# Fitting a minibinder to holo-[acyl-carrier-protein] synthase

Let's begin with the surface our binder covered on holo-[acyl-carrier-protein] synthase. Most of it was helical, with aromatic side chains set among lysines and arginines. A short strand and a loop completed the patch.

Here is the target's sequence: MITGSGIDIVEIKRLQQAIERWGDAFLKKVFTDKELAYSQGKRYPLQHLAARFAAKEAVFKAFGTNPKLNFKDIEISNDSYGRPYCSIKENMSPILLSMSHSHEYAVASAIIQEKKR

And here is the starting design, a helical minibinder of 73 residues: MLERLIRRVRRLVRRYGDPDLRRALRILEEIRRAGEPDADLSFVVNSAGSVISRTDDPELIEALYDIVDEVLQ

Predicted structure:
């Protein structure tokens, strides 16, 4: 059973403008250290940051209005095949994550499933 | 900061009716109700940034920048 869903789209240029305006304060507030390190190692760091921004927002929205969910606890990673996945501390609900981007936009969707057991 | 942030976000929800801002407002109100003084408010930055990234309304963008400025202090 699906218990929640979320989607988000981010214009990469607007993320760049936020980084130019607020610098490390913005980056450290939104992203985990692992997410920042992953993106900084890439040829196009902004595309990877934008994808993670959209993914984190999509996951956050999928959980509804839960005040105990910490945004920084939502961590977006990639497995050994390059596929994105989401880790949340102490969360037992399966999270289905998908992401895509163009030169101008990043989009992500998240589906939260009820744990059957 | 929480009370001031709630008032600012509520004003924008009342004026613009944005569903993502309405969701963010509900989360802020739940945090206040639960009495969680160490709650992480970074979701406000992300939610505001998402709305900023998809609207052409310059007054809304400016107001959301002000909200992000407050959270990042």
């Amino acid at each position: 059973m699906i218990t929640g869903s979320g989607i988000d789209i981010v214009e990469i240029k607007r993320l760049q403008q936020a980084i130019e305006r607020w610098g490390d304060a913005f980056l450290k507030k939104v992203f985990t250290d692992k997410e920042l390190a992953y993106s900084q190692g890439k040829r196009y760091p902004l595309q990877h940051l934008a994808a993670r921004f959209a993914a984190k927002e999509a996951v956050f929205k999928a959980f509804g209005t839960n005040p105990k969910l910490n945004f920084k606890d939502i961590e977006i990673s990639n497995d050994s095949y390059g596929r994105p996945y989401c880790s949340i501390k102490e969360n037992m609900s399966p999270i289905l994550l998908s992401m895509s981007h163009s030169h101008e936009y990043a989009v992500a969707s998240a589906i939260i499933q009820e744990k059957k057991r | 900061m929480l009370e001031r942030l709630i008032r600012r976000v509520r004003r924008l929800v009342r004026r613009y009716g944005d569903p993502d801002l309405r969701r963010a407002l509900r989360i802020l109100e739940e945090i206040r109700r639960a009495g969680e003084p160490d709650a992480d408010l970074s979701f406000v930055v992300n939610s505001a940034g998402s709305v900023i990234s998809r609207t052409d309304d310059p007054e809304l963008i400016e107001a959301l920048y002000d909200i992000v400025d407050e959270v990042l202090q």

Every structure and binding effect here was computed, and none was measured in a laboratory. At each step, a script applied one or more mutations to the best design so far, which I'll call the reference.

## 1. E30G+F43L

We started with E30G+F43L. Glu30, in the binder's second helix, rested against target Pro67, while Phe43, in its third, lay against target Phe60 and Phe71.

The predicted effect on binding was strongly negative. No reliable pose emerged, so there were no new contacts to inspect. Glycine may have loosened the helix, or leucine may have covered the aromatic patch poorly.

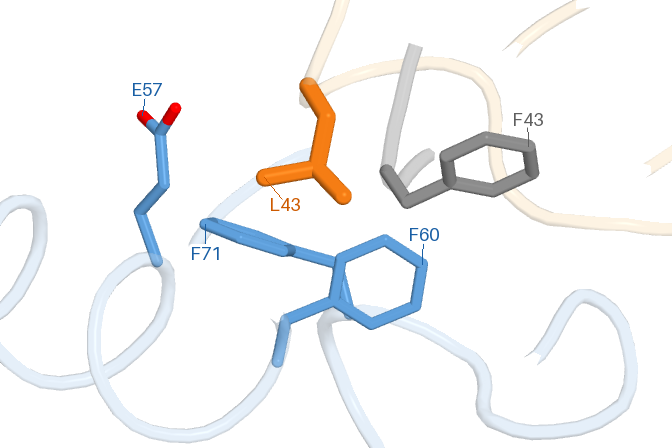
F43L near target Glu57, Phe60 and Phe71, with the old side chain gray, the new one orange and target residues blue. Dashes in these pictures mark polar contacts in a single prediction; the text goes by what most predictions agree on, which may be fewer bonds.

## 2. S42E+L72Y

Next came S42E+L72Y. The binder's Ser42 touched target Lys29, and its Leu72, in the fourth helix, sat among target Trp22, Ala25, Phe26 and Lys29.

This variant was predicted to associate far less readily than the reference, and it could not be placed with confidence. Perhaps tyrosine was too bulky for the leucine's niche, although I cannot separate the two mutations.

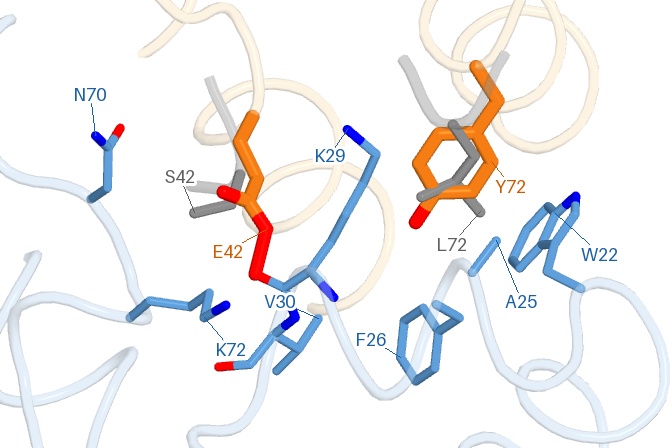
L72Y and S42E with target Trp22, Ala25, Phe26 and Lys29.

## 3. I27R+G49A

Now consider I27R+G49A. Ile27, in the binder's second helix, leaned on target Phe60 and Thr65. Gly49, in its third, only grazed target Phe53.

In the predictions, this binder outperformed the reference and replaced it. The pose shifted: Arg27 lay along target Lys68 and hydrogen-bonded to Asn70 and the Leu69 backbone, while Ala49 met target Phe26 and Phe53. Binder Ser53 gained a backbone hydrogen bond with target Glu11, and binder Asp20 lost its salt bridge to target Lys61. Either the polar grip on the loop or the added methyl group could have helped.

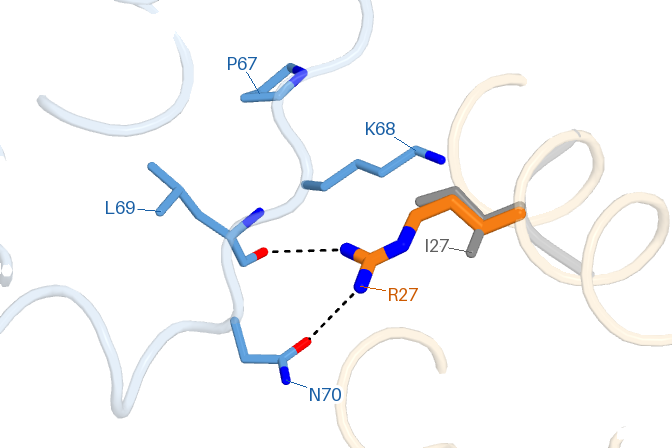
I27R with target Pro67, Lys68, Leu69 and Asn70, the old binder laid onto the new pose.

## 4. R23W+S42M

R23W+S42M changed two lightly engaged binder residues. Arg23 brushed target Phe60 and Asn66, and Ser42 now hardly reached target Lys29.

Applied to the reference, the pair heavily disfavored modelled binding. Without a trustworthy pose, the contacts offered no explanation.

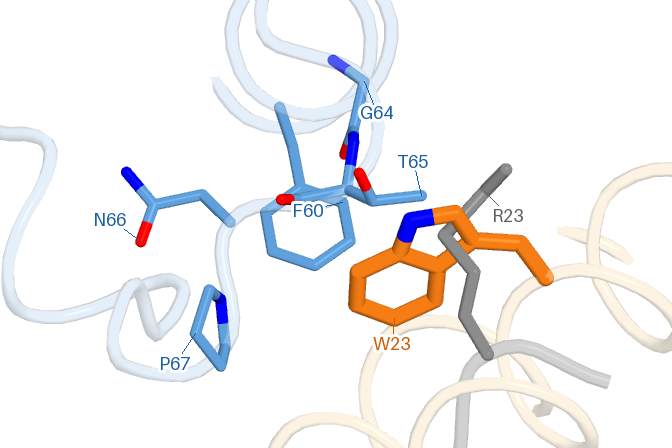
R23W with target Phe60, Thr65, Asn66 and Pro67.

## 5. A49L

With A49L we returned to the binder alanine that lay against target Phe26 and Phe53.

Given this mutation, the binder was expected to bind worse, so alanine stayed. Leucine kept both aromatic contacts and added target Ala18, but the backbone bond between binder Ser53 and target Glu11 disappeared. I suspect the larger side chain nudged the helix out of position.

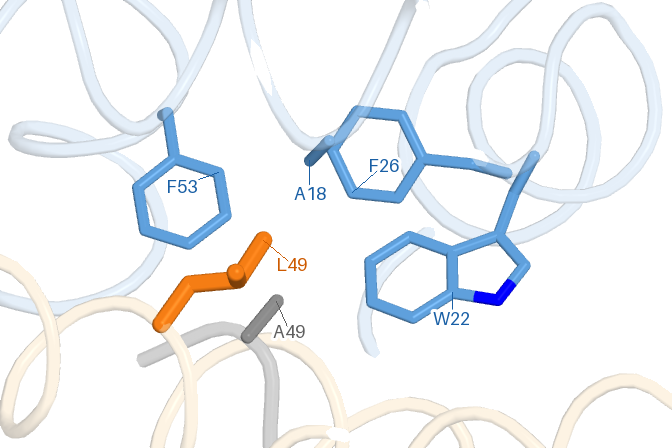
A49L with target Ala18, Trp22, Phe26 and Phe53.

## 6. R26K+R27K+D56E+Y65Q

This step combined R26K+R27K+D56E+Y65Q. On the binder, Arg26 skimmed target Asn66, Arg27 held the target's loop, Asp56 paired with target Arg14 near Glu11, and Tyr65 lay on target Arg21 and Trp22.

The bottom line was poorer predicted binding. Lys26 touched target Thr65, Lys27 bonded to the loop's backbone but not to Asn70, and Gln65 kept its neighbors, adding a hydrogen bond to target Arg21. Glu56 lost the salt bridge, which was one plausible cost among several.

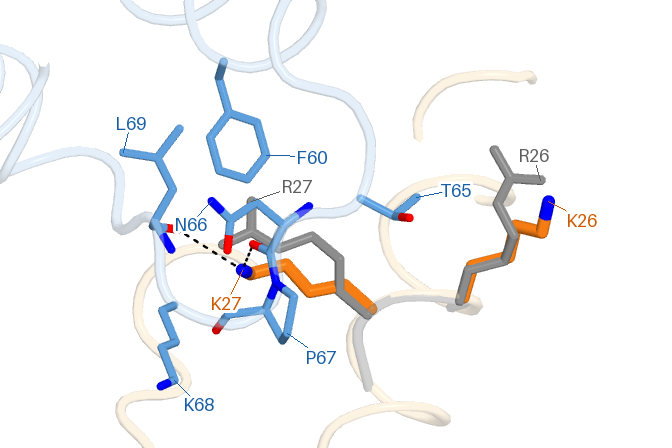
R27K and R26K with target Phe60 and Thr65 through Leu69, the old binder laid onto the new pose.

## 7. D69Q

D69Q altered a fourth-helix aspartate that formed a salt bridge with target Arg21 and a hydrogen bond with target Trp22.

The computed effect on binding was negative. Glutamine preserved the hydrogen bond but could not supply the salt bridge, which suggested that the charge itself mattered.

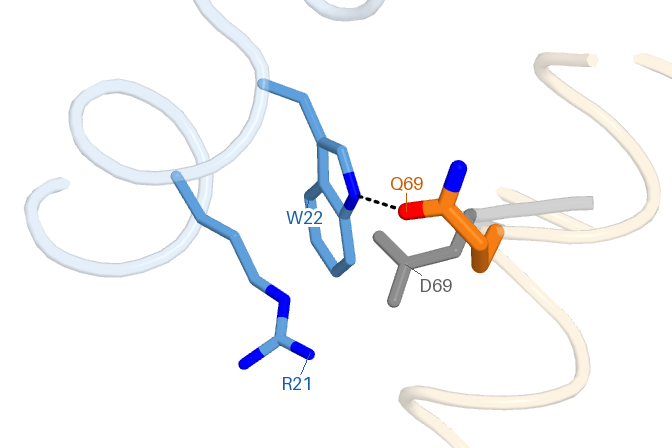
D69Q with target Arg21 and Trp22.

## 8. R54D

R54D reversed a charge in the binder's third helix, where Arg54 sat close to the target's similarly charged Lys61.

The variant was modelled as associating less readily than the reference. Asp54 found no lasting partner, and binder Ser53 lost its contacts with target Val10 and Glu11. Those losses may have outweighed both the relief from repulsion and new hydrogen bonds from binder Asn46.

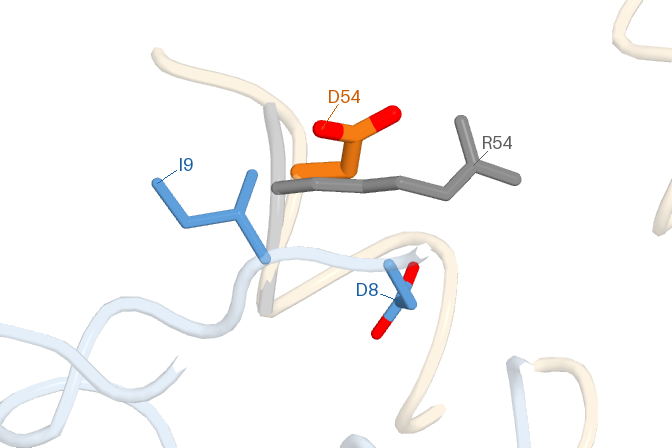
R54D with target Asp8 and Ile9.

## 9. R26K+D40S+F43Y+L72Q

Then came R26K+D40S+F43Y+L72Q. The binder's Arg26, Asp40 and Phe43 made only glancing contacts, whereas its Leu72 nestled among target Trp22, Ala25, Phe26 and Lys29.

This binder fell far short of the reference in the predictions and yielded no dependable pose. Both replacements of Leu72 had now accompanied that result, hinting that leucine mattered, though neither was tested alone.

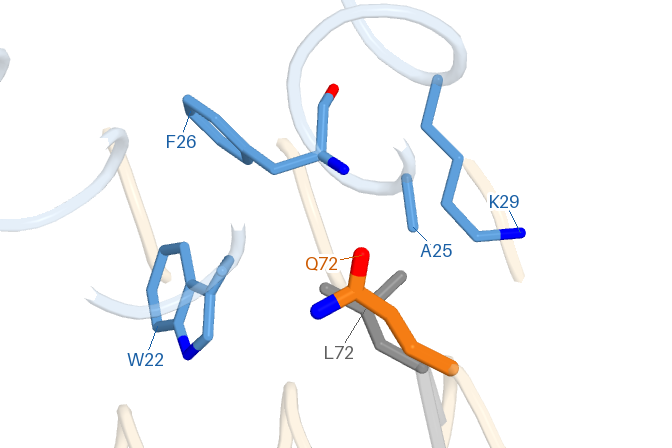
L72Q with target Trp22, Ala25, Phe26 and Lys29.

## 10. S53V

S53V changed the third-helix serine that touched target Val10 and shared a backbone hydrogen bond with target Glu11.

The mutation favored predicted binding, and we had a new reference. Valine retained both contacts and added target Arg14, Leu15 and Phe53. Binder Asn46 also gained hydrogen bonds to the backbones of target Lys29 and Phe71. A compact hydrophobic side chain probably filled space that serine had left open.

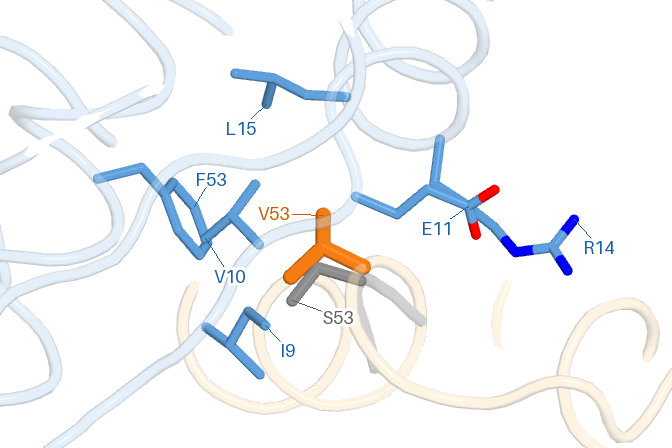
S53V with target Val10, Glu11, Arg14, Leu15 and Phe53.

## 11. S50N

One helical turn away, S50N replaced a binder serine that hydrogen-bonded to target Glu57.

With asparagine there, the binder was expected to bind much worse. Asn50 still bonded to target Glu57 and pressed against it and Phe53, but binder Asn46 lost its bonds to the target backbone. The extra bulk may have levered the helix away.

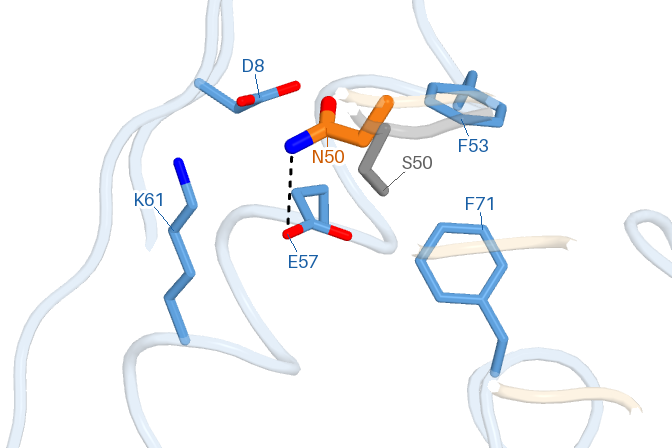
S50N with target Asp8, Phe53, Glu57, Lys61 and Phe71.

## 12. R27Q

R27Q swapped the binder arginine that lay along target Pro67 and Lys68, hydrogen-bonding to Asn70 and the backbones of Pro67 and Leu69.

The upshot was weaker computed binding. Glutamine made no persistent contact with the target, so holding this loop seemed to depend on arginine's reach and its hydrogen-bond donors.

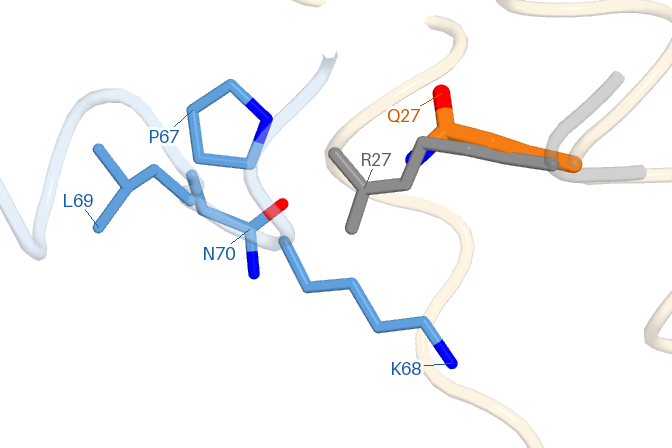
R27Q with target Pro67, Lys68, Leu69 and Asn70.

## 13. R23H+S42D+Y65L+V68A

Take R23H+S42D+Y65L+V68A next. Binder Arg23 touched target Phe60, and Ser42 grazed target Lys29. In the binder's fourth helix, Tyr65 covered target Arg21 and Trp22, and Val68 met that same tryptophan.

The predicted effect on binding was sharply negative. Yet His23 bonded to the target's loop backbone, Asp42 formed a salt bridge with target Lys29, and Leu65 and Ala68 kept their neighbors. Binder Arg27 did lose its bond to target Asn70, but the contacts did not readily explain so large a drop.

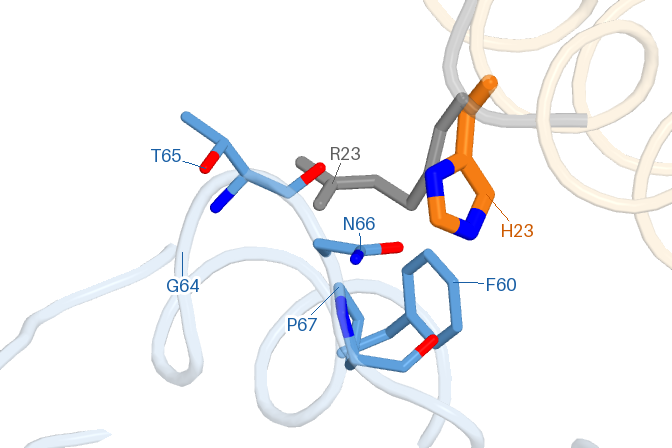
R23H with target Phe60, Thr65, Asn66 and Pro67.

## 14. A34E+S50F+V53I+Y65R

In A34E+S50F+V53I+Y65R, only binder Ala34 had lacked a regular partner. Ser50 bonded to target Glu57, Val53 filled the niche by target Val10 and Leu15, and Tyr65 lay on target Arg21 and Trp22.

The variant was predicted to associate much less readily. Glu34 scarcely reached target Lys68, Phe50 spread across target Asp8, Phe53, Glu57 and Lys61, and Ile53 lost the backbone bond to target Glu11. Arg65 put positive charge beside target Arg21. Binder Asn46 again lost its backbone partners, consistent with crowding at position 50, though any of the mutations could have contributed.

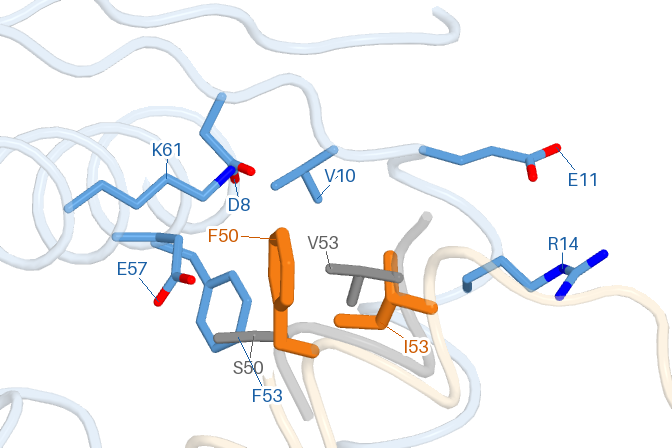
V53I and S50F with target Asp8, Val10, Glu11, Arg14, Phe53, Glu57 and Lys61.

## 15. A49I

A49I put isoleucine where the binder's alanine met target Phe26 and Phe53.

In the modelling, this binder underperformed the reference by a wide margin. Ile49 added target Trp22, but binder Val45 lost target Lys29, and binder Asn46 lost its bonds to the target backbone. As with leucine, a local gain apparently came at the expense of the helix's overall fit.

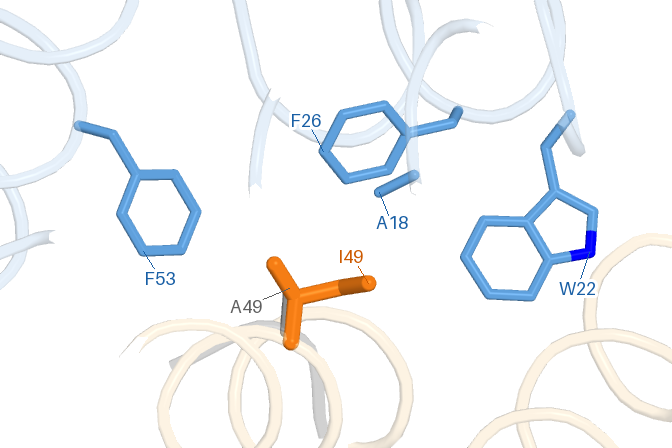
A49I with target Ala18, Trp22, Phe26 and Phe53.

## 16. N46Y+A49L

N46Y+A49L changed that alanine together with binder Asn46, which touched target Phe71 and bonded to the backbones of Lys29 and Phe71.

Together they strongly disfavored predicted binding. Tyr46 kept the Lys29 bond but not the Phe71 bond, both new side chains reached target Val30, and binder Ser50 let go of target Glu57. This face of the helix was probably overfilled.

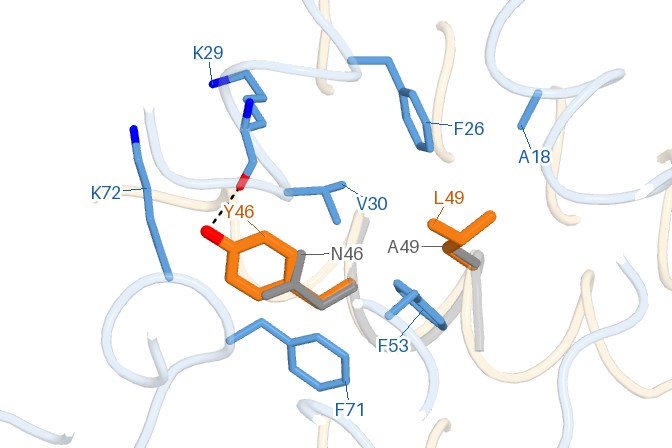
N46Y and A49L with target Phe26, Lys29, Val30, Phe53 and Phe71.

## 17. S50A

S50A removed the hydroxyl through which binder Ser50 hydrogen-bonded to target Glu57.

Given this mutation, the binder was expected to bind better, and it became the reference. Ala50 settled against target Phe53 and Glu57, and binder Asp40 gained a hydrogen bond to target Asn70. Set beside asparagine and phenylalanine, alanine suggested that small size mattered more here than hydrogen bonding.

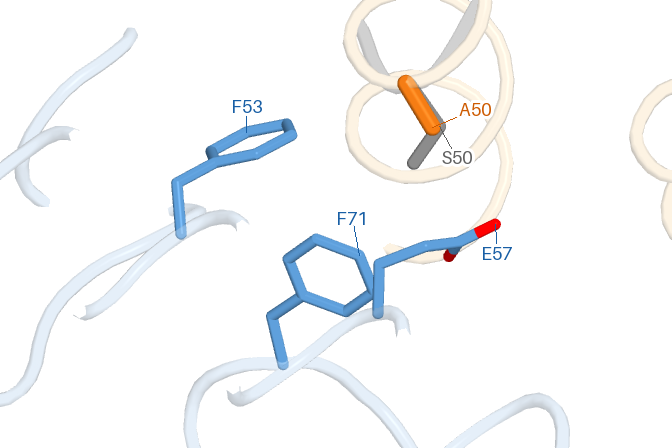
S50A with target Phe53, Glu57 and Phe71.

## 18. L5V+P37E+I61R+E62R

L5V+P37E+I61R+E62R fell mostly outside the interface. Binder Leu5, Pro37 and Glu62 had no sustained target contact, while Ile61, in the fourth helix, rested on target Arg14.

The bottom line was improved predicted binding, and all four were kept. Arg61 still lay against target Arg14 despite their like charges, and the other three stayed unengaged. Binder Asp40 traded its bond to target Asn70 for a salt bridge with Lys29, while binder Arg27 lost target Pro67. The bridge may have helped, but the contacts singled out no mutation.

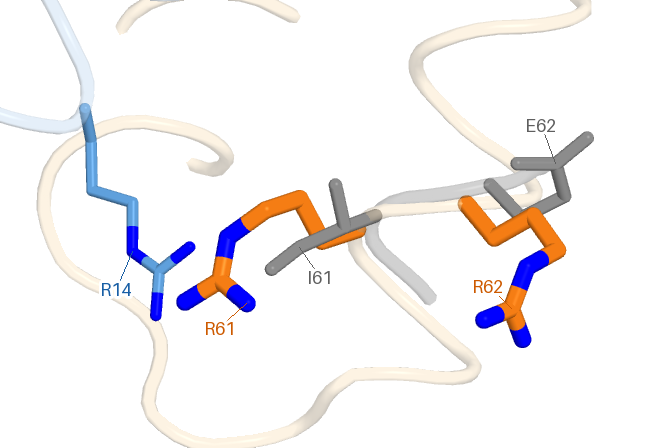
I61R and E62R with target Arg14.

## What this target wants from a binder

The best design carried L5V+I27R+P37E+G49A+S50A+S53V+I61R+E62R. It was predicted to bind far better than the start, with a confidently modelled interface.

Here is its sequence: MLERVIRRVRRLVRRYGDPDLRRALRRLEEIRRAGEEDADLSFVVNSAAAVIVRTDDPELRRALYDIVDEVLQ

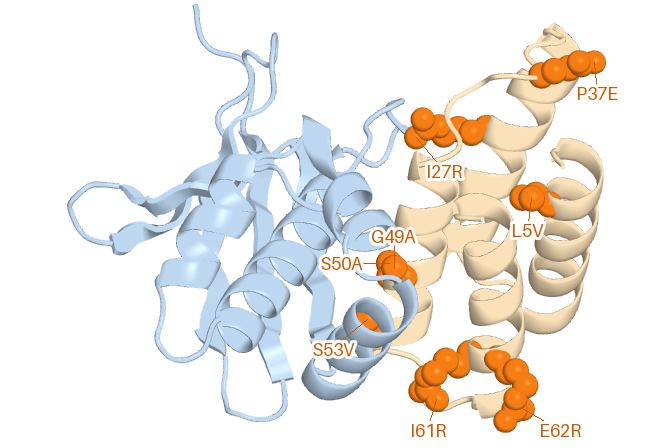
The whole final complex, with the target pale blue, the binder pale orange and side chains that differ from the start as orange spheres.

So what should you take away? The predictions favored a closely seated third helix. That meant alanines at binder positions 49 and 50 against target Phe53, valine at 53 beside target Val10 and Leu15, and asparagine at 46 bonding to the target's backbone.

Around that core, they favored arginine at binder position 27 for the target's loop, and aspartate at 69 opposite target Arg21. Binder Tyr65, Val68 and Leu72 covered target Trp22 and looked worth preserving, though they were only ever changed alongside other residues.

Above all, the predictions argued against bulk at binder positions 49 and 50, and against glutamine in place of the charges at 27 and 69. Larger side chains in the core often touched more of the target while costing hydrogen bonds elsewhere, so judge each mutation by what happens across the whole interface.